Shaping an antibody against a PAAR repeat-containing protein

How does an antibody hold a site where greasy side chains, exposed backbone and charged groups lie side by side? Covering nonpolar surface is generally favorable, but polar groups stripped of water need new partners. This mostly loop-built site on a PAAR repeat-containing protein from Burkholderiaceae poses both problems.

The target: MATMLAIKGNRTTTGGQVLEGDENFSDENGALAKDGGLASCGRCGHPGPMLGTAQGWGLTGATAAVKDNDIVACQCPRGVNRVIARSEYYDG

The starting antibody Fv: VH: EVQLVQSGAEVKKPGSSVKVSCKASGYTFTYSYIHWVRQAPGQGLEWIGEILVHFGVTKYNQKFKDRATLTVDKSTSTAYMELSSLRSEDTAVYYCARDSVRSSELPIEVWGQGTLVTVSS VL: DIQMTQSPSSVSASVGDRVTITCKASQSIDDELAWYQQKPGKSPKLLIYKDNTLASGVPSRFSDSGSGTDFTLTISSLQPEDFATYFCQQYKDYPDTFGGGTKVEIK

This is the structural model for those sequences.
């Protein structure tokens, strides 16, 4: 089953959002989020990097893309803040 | 198979430091939290802290915040826990343990064999 | 910190007995609870996490129940290999905390 990939502006499980996307992998449907990019957190108020696990994608700098449910390493307890991917892009 | 192999037992004097190693194999080391948990003789389990390997991001039990340091060496797939200003009550078996960032449930699942640290004068 | 109160501290039982162990959290942990088995000289082994999810290779005689603050581990028919100490653990909030343990020993 293919897993949806996150783009800038996608929400997180705590009500945060993906703050950064890859400018080289973007179109009218959004810019792909990448490993190490920031997302905010609606619970703790501190943004953190996304741990992107879509290794089949070679984004700028040969970085992985971010799958649905990938972790945002904000200041909340582990696993609380996760990306909710909504895009036209899939990891395959 | 997933394994965590820890360094050997240590005998330390009060006031000194100890650094315990935990070598991981059989999985993608960067996609994990490494936890450190100790168990004093005849006692329960006490969580020291965790490190998210990929980013080096740490959380500490407040009890240990001023004395414990968690680090990783990604090139050797090894995690380290250093505990300073040792006291006799720090005598315990120290465990490293892993959970996976890919699991939506993130339970501590794989444990190292433990490292006995004895603090005595 | 979330305190985990585990009872009883020990239980004497025979092979085939039904054994129950309880954990109480000082505040709600939803279902973010795990159970571990530990034999002397060994590291803990994960048995169950969340709402009755058995870890790989754990026999079906192990189950848990509970919600919020009150949790129970049940061994439906005790086997010789089940004589061990059992711990609960919450991972809802930092720091992770463990129950004090329950030693299950031969009657």
């Amino acid at each position: 089953m293919a897993t949806m990939l996150a783009i800038k502006g996608n929400r997180t499980t705590t009500g945060g959002q993906v703050l950064e996307g890859d400018e080289n992998f973007s179109d009218e449907n959004g810019a792909l989020a990448k490993d190490g990019g920031l997302a905010s957190c609606g619970r703790c108020g501190h943004p953190g990097p996304m741990l992107g696990t879509a290794q089949g994608w070679g984004l700028t700098g040969a970085t992985a893309a971010v799958k649905d449910n990938d972790i945002v390493a904000c200041q909340c307890p582990r696993g609380v803040n996760r990306v909710i991917a909504r895009s036209e892009y899939y990891d395959g | 198979e997933v394994q965590l192999v820890q360094s050997g037992a240590e005998v330390k004097k009060p006031g000194s430091s100890v650094k315990v190693s935990c070598k991981a194999s059989g999985y993608t080391f960067t996609y994990s939290y490494i936890h450190w948990v100790r168990q004093a003789p005849g006692q329960g389990l006490e969580w020291i802290g965790e490190i998210l390997v990929h980013f080096g991001v740490t959380k500490y039990n407040q009890k240990f915040k001023d004395r414990a340091t968690l680090t990783v060496d990604k090139s050797t797939s090894t995690a380290y826990m250093e505990l300073s200003s040792l006291r006799s009550e720090d005598t315990a078996v120290y465990y490293c343990a892993r959970d996976s960032v890919r699991s939506s449930e993130l339970p501590i699942e794989v444990w190292g064999q433990g490292t006995l640290v004895t603090v005595s004068s | 910190d979330i305190q985990m109160t585990q009872s009883p501290s020990s239980v004497s039982a025979s092979v085939g007995d039904r054994v129950t162990i309880t954990c109480k959290a000082s505040q709600s942990i939803d279902d973010e609870l795990a159970w571990y088995q530990q034999k002397p000289g060994k590291s803990p082994k994960l048995l169950i996490y969340k709402d009755n999810t058995l870890a790989s290779g754990v026999p079906s005689r192990f189950s848990d129940s509970g919600s919020g603050t009150d949790f129970t581990l049940t061994i439906s028919s005790l086997q010789p290999e089940d004589f061990a100490t059992y711990f609960c653990q919450q991972y809802k909030d930092y720091p992770d905390t463990f129950g004090g343990g329950t030693k299950v020993e031969i009657k």

All structures and binding effects here are computed, not measured. Numbering is sequential along each chain; antibody residues carry VH or VL, and unlabelled residues belong to the target.

At the start, VH E50, VH D99 and VL D96 form salt bridges with R78, while side chains from all the VH loops gather around L51. Each step alters the parent, meaning the best design so far, and only improvements carry forward.

Say we engineer VH Y31R, VH L106V and VL K92R into the binder. Gain, loss, or no real change in binding?

Prediction: A large loss. In the parent, VH Y31 rests against L51 and T53, VH L106 lies against R78, and VL K92 grazes P77. The variant cannot be placed reliably on the target, so its contacts offer no explanation.

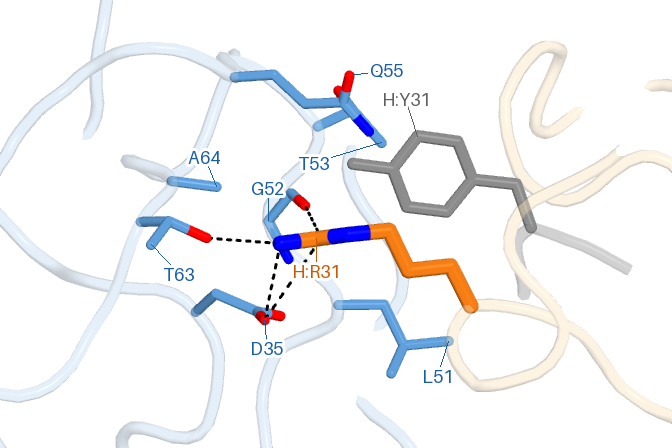
VH Y31R near target L51, T53 and Q55, with the old side chain gray, the new one orange and target residues blue. Only one of the repeated predictions is pictured each time, with dashes for its possible hydrogen bonds; the description keeps to bonds found in a majority of the models.

Would VH Y31W, VH E50D and VH L52K make the binder better?

Prediction: Probably not; it looks far worse. No dependable binding arrangement emerges. The shorter acid at VH 50 may struggle to reach R78, and lysine would put a charge beside nonpolar L51, but neither effect is isolated.

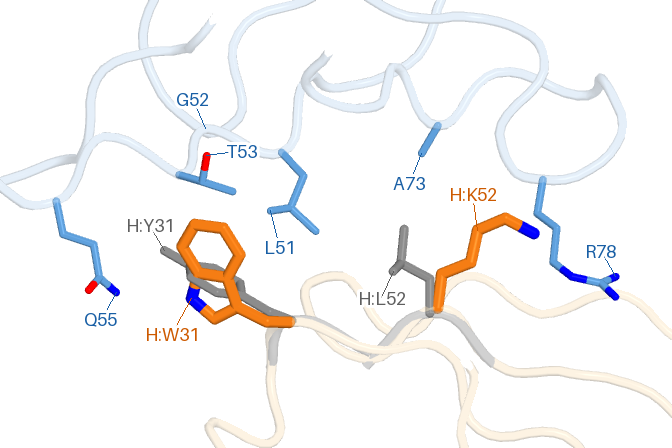
VH Y31W and VH L52K, overlaid on the parent's pose, near target L51, T53 and R78.

What is VH V57I likely to do to binding?

Prediction: Likely enhance it. Valine at this CDR-H2 position has no lasting contact with the target, whereas isoleucine reaches P49. The extra carbon plausibly covers more of the proline ring. This variant becomes the parent.

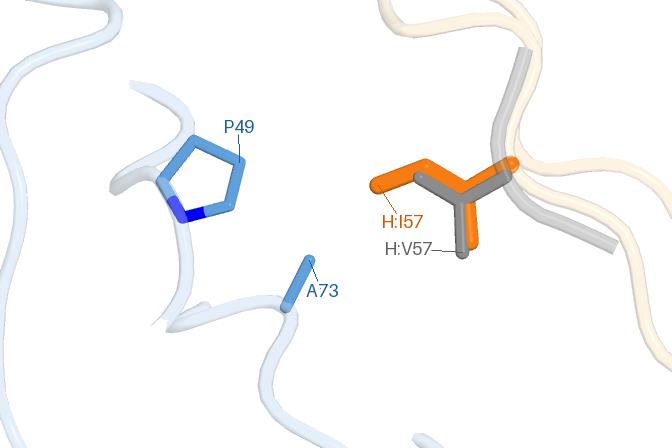
VH V57I beside target P49 and A73.

Does the variant with VH H54K, VH R102L and VH S104E represent an improvement in binding?

Prediction: Yes, an improvement. At VH 54, a hydrogen bond to D35 becomes a salt bridge. In CDR-H3, leucine settles against T53, replacing an arginine that sits near the likewise positive K67, and VH E104 gains a backbone hydrogen bond with R82. All three replacements carry forward.

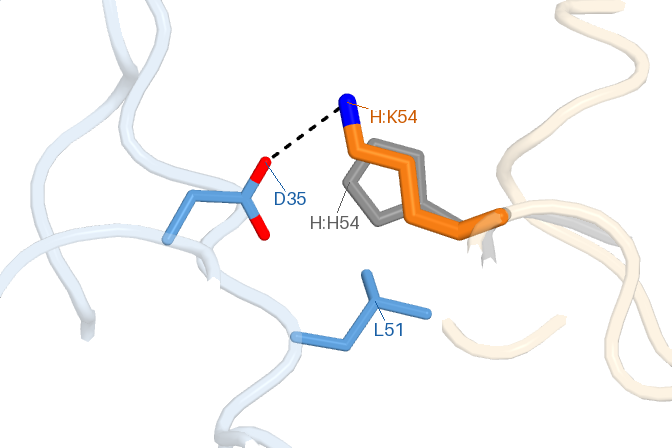
VH H54K beside target D35 and L51.

In terms of binding, is the combination of VH F55Y, VL Y94F and VL D96G an improvement or a regression over the parent?

Prediction: A large regression. CDR-L3 gives up both its salt bridge to R78 and its hydrogen bond to that residue's backbone. VH Y55 adds hydrogen bonds to D35 and the G36 backbone but leaves M50. The new bonds apparently cannot offset the losses.

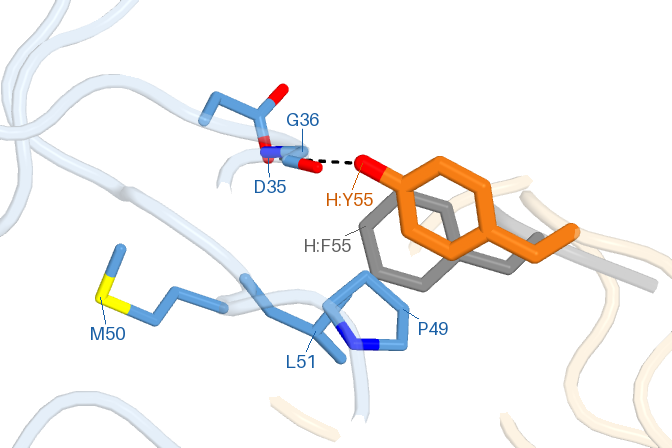
VH F55Y among target D35, G36, P49, M50 and L51.

Are VH Y33L, VH D99N and VH S103Y tolerated without loss of affinity?

Prediction: No, much affinity is lost. VH 33 still touches R78 and VH 103 still only brushes R82, but neutral asparagine at VH 99 forfeits the salt bridge with R78. VH H35 also loses contact with that arginine, so a disrupted pocket is the likely cause.

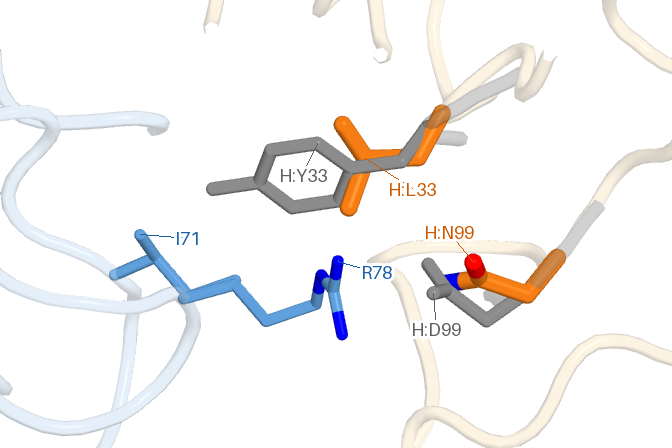
VH Y33L and VH D99N near target I71 and R78.

Say we introduce VH L52Q, VH F55L and VL Y94E. Gain, loss, or no real change?

Prediction: A large loss. VH F55 spans G36, P49, M50 and L51, while leucine reaches only P49. Glutamine stays against L51 but is more polar, and VL 94 loses its hydrogen bond to the R78 backbone. Poorer nonpolar coverage may explain much of this.

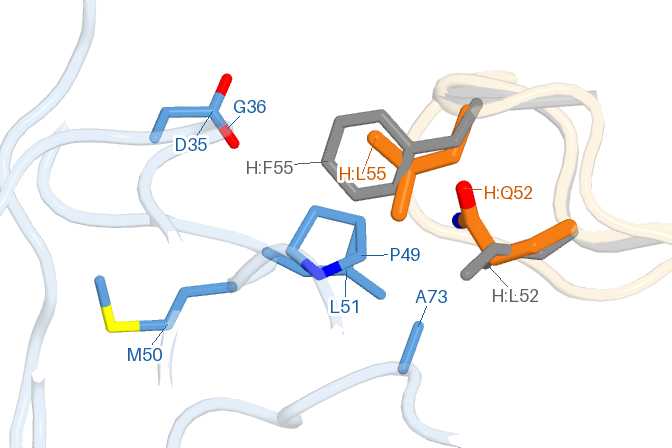
VH F55L and VH L52Q near target G36, P49, M50 and L51.

Would VH V101Y, VH L106G and VL Q89M make the binder better?

Prediction: Probably not; it looks much worse. Tyrosine trades I71 for T53, glycine has no side chain to lay against R78, and methionine loses a faint R78 contact. VH Y31 and VH K54 also come away from L51, suggesting that the bulky ring disturbs its neighbors.

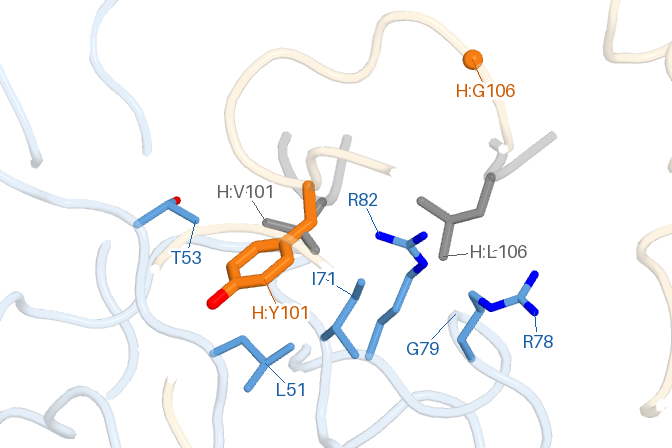
VH V101Y and VH L106G near target L51, T53, I71 and R78.

What are VH Y31Q, VH E104S and VL Y91Q likely to do to binding?

Prediction: Likely diminish it. In CDR-H1, glutamine keeps neither tyrosine's packing against L51 and T53 nor its hydrogen bond to Q55. The other two positions retain their contacts, making VH 31 the leading suspect.

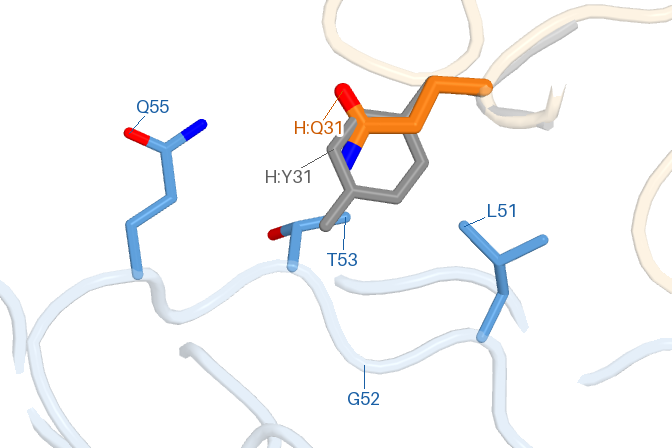
VH Y31Q beside target L51, G52, T53 and Q55.

Does VH L102R represent an improvement in binding?

Prediction: No, a regression. Restoring arginine removes the contact with T53 and supplies no stable substitute. This single replacement isolates the advantage of leucine, which probably comes from packing and perhaps from keeping positive charge away from K67.

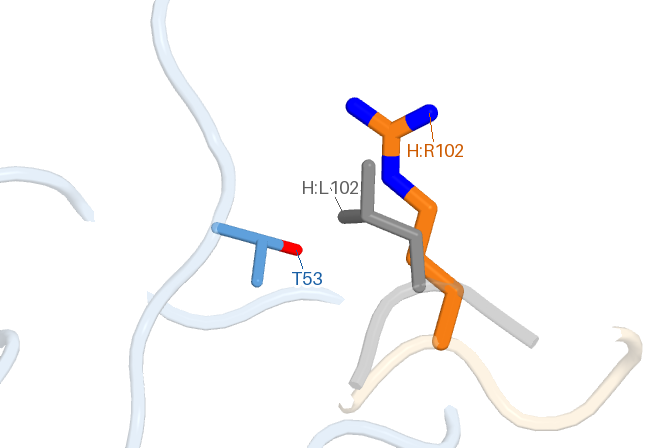
VH L102R beside target T53.

Is VH Y31H an improvement or a regression over the parent?

Prediction: Neither; it performs about on par. Histidine stays against T53 while letting go of L51 and Q55, which suggests those latter contacts are dispensable here. The parent keeps tyrosine.

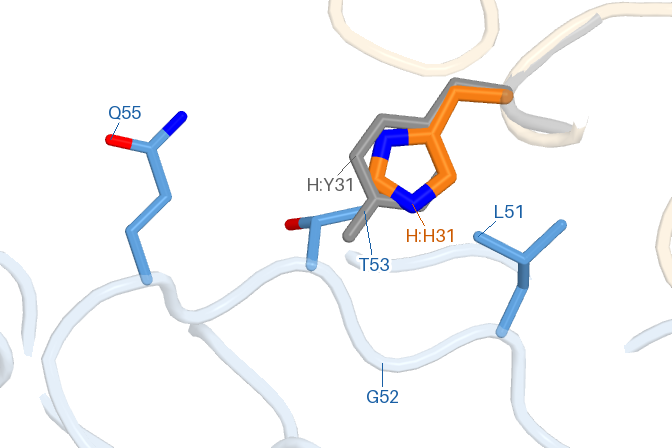
VH Y31H beside target L51, G52, T53 and Q55.

Are VH K54H, VH S100D and VL Y94E tolerated without loss of affinity?

Prediction: Yes, and affinity even improves. Histidine again hydrogen-bonds to D35, and VL E94 this time preserves both the P77 contact and the bond to the R78 backbone. VH K59 gains a hydrogen bond to the C76 backbone, and VH L106 a backbone hydrogen bond with R78. VH D100 has no consistent partner, though added negative charge may suit this arginine-bearing surface. The three carry forward together, their separate shares unknown.

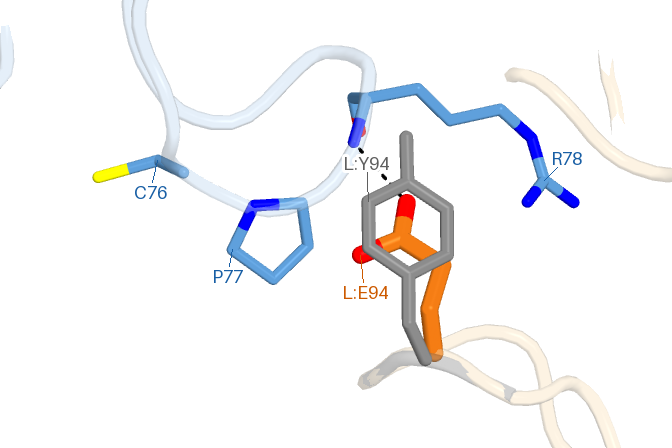
VL Y94E beside target C76, P77 and R78.

Say we build in VH E104L. Gain, loss, or no real change?

Prediction: No real change. Leucine adds contact with N69 and keeps the backbone hydrogen bond with R82, which seems not to require a particular side chain. Glutamate stays.

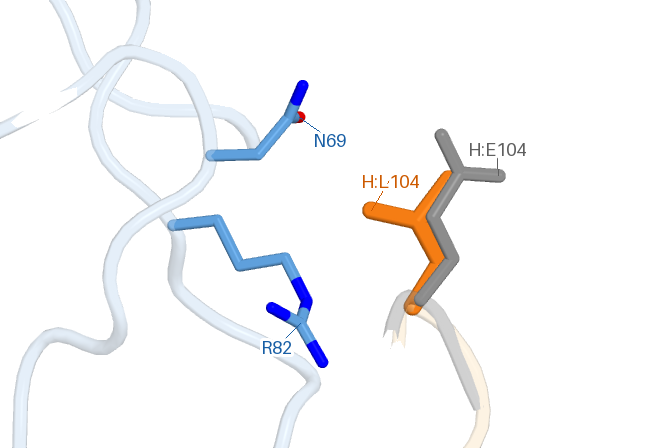
VH E104L beside target N69 and R82.

Would VH H54R make the binder better?

Prediction: Probably not; it looks unchanged. Arginine turns the hydrogen bond with D35 into a salt bridge and still touches L51, while VH L106 loses its backbone bond with R78. A full positive charge seems to bring no net benefit, and histidine stays.

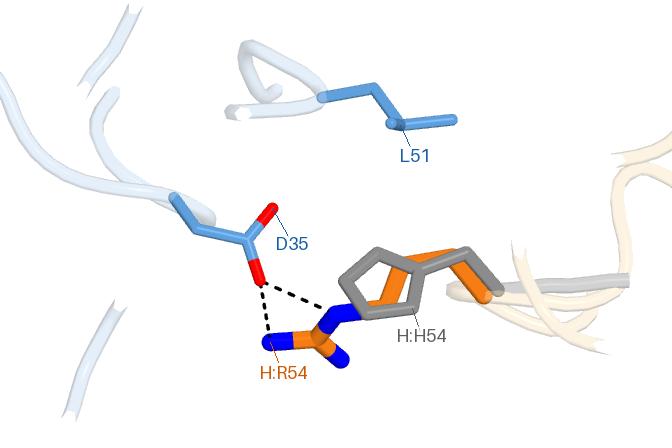
VH H54R beside target D35 and L51.

What are VH Y31S, VH K59Y and VH L106Y likely to do to binding?

Prediction: Likely diminish it sharply. Serine loses L51, T53 and Q55, and VH 59 shifts its hydrogen bond from the backbone of C76 to that of C74. VH Y106 leaves R78 for G79 and R82. These new contacts appear to be poor substitutes.

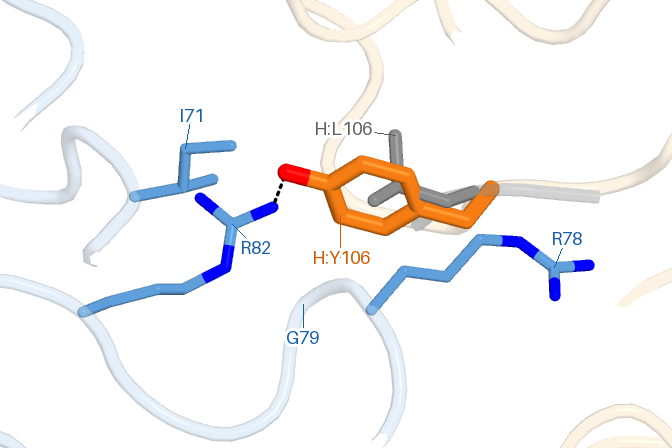
VH L106Y near target I71, R78, G79 and R82.

Does the variant with VH L52H, VH K59G and VL D96G represent an improvement in binding?

Prediction: No, a severe regression. The replaced side chains serve the parent by touching L51, bonding to the C76 backbone and pairing with R78, respectively. With no trustworthy model of the new complex, the blame cannot be divided.

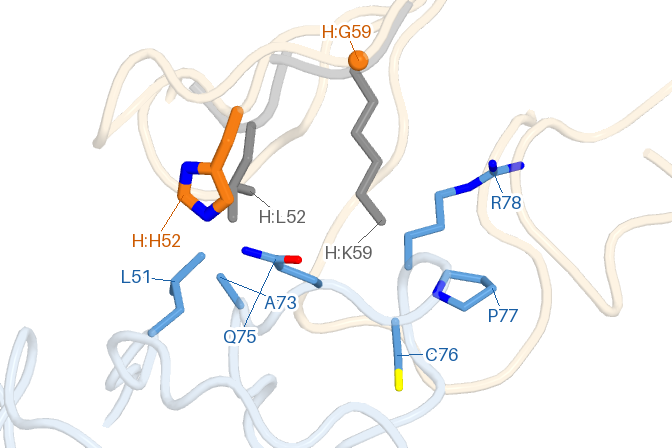
VH K59G and VH L52H, overlaid on the parent's pose, near target L51, C76 and R78.

Is the combination of VH K59Y, VH V101I and VL D93I an improvement or a regression?

Prediction: A large regression. VH 59 loses its bond to C76, VH 101 keeps I71 but leaves L51, and VL 93 no longer skims P77. VH I57 also parts from P49, hinting at a wider shift in fit.

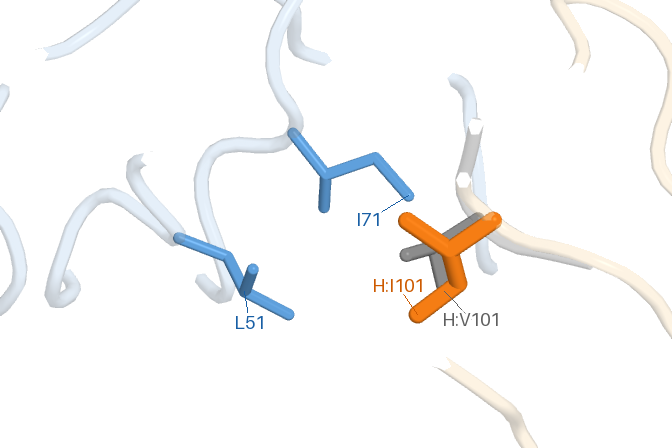
VH V101I beside target L51 and I71.

The best design overall comes from the twelfth step: VH: EVQLVQSGAEVKKPGSSVKVSCKASGYTFTYSYIHWVRQAPGQGLEWIGEILVHFGITKYNQKFKDRATLTVDKSTSTAYMELSSLRSEDTAVYYCARDDVLSEELPIEVWGQGTLVTVSS VL: DIQMTQSPSSVSASVGDRVTITCKASQSIDDELAWYQQKPGKSPKLLIYKDNTLASGVPSRFSDSGSGTDFTLTISSLQPEDFATYFCQQYKDEPDTFGGGTKVEIK

It carries VH V57I, VH S100D, VH R102L, VH S104E and VL Y94E, with VH 54 back at histidine. Its interface is confidently modelled, and it is predicted to bind far better than the start.

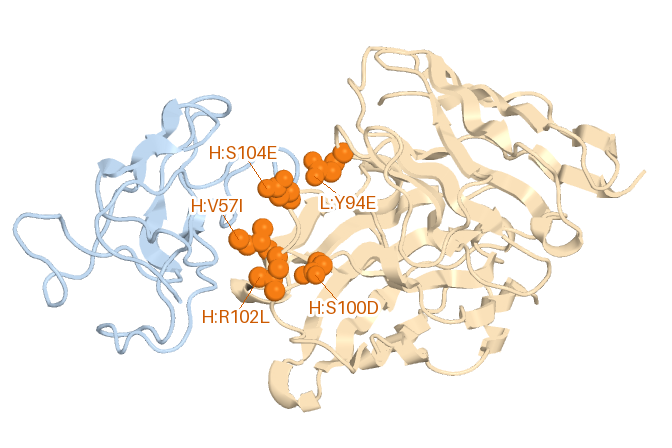
The final complex, with the target pale blue, the binder pale orange and side chains that differ from the start as orange spheres.

What does this target want from a binder? The predictions favor an acidic pocket for R78, formed by VH E50, VH D99 and VL D96 and lined by VH Y33, VH H35 and VH L106. They also favor nonpolar cover from P49 to T53, supplied by aromatic VH F55 and aliphatic VH L52, VH I57, VH V101 and VH L102. Single replacements support VH I57 and VH L102 directly; the rest is inferred from contacts and combined changes. The preferred design also offers hydrogen bonds to the target backbone through VH K59 and VL E94.

There is predicted latitude for tyrosine or histidine at VH 31, histidine or arginine at VH 54, and glutamate or leucine at VH 104. The predictions disfavor arginine at VH 102, along with combinations that remove an acid from around R78, put polar residues at VH 52, enlarge VH V101, or replace VH F55, VH K59 or VH L106.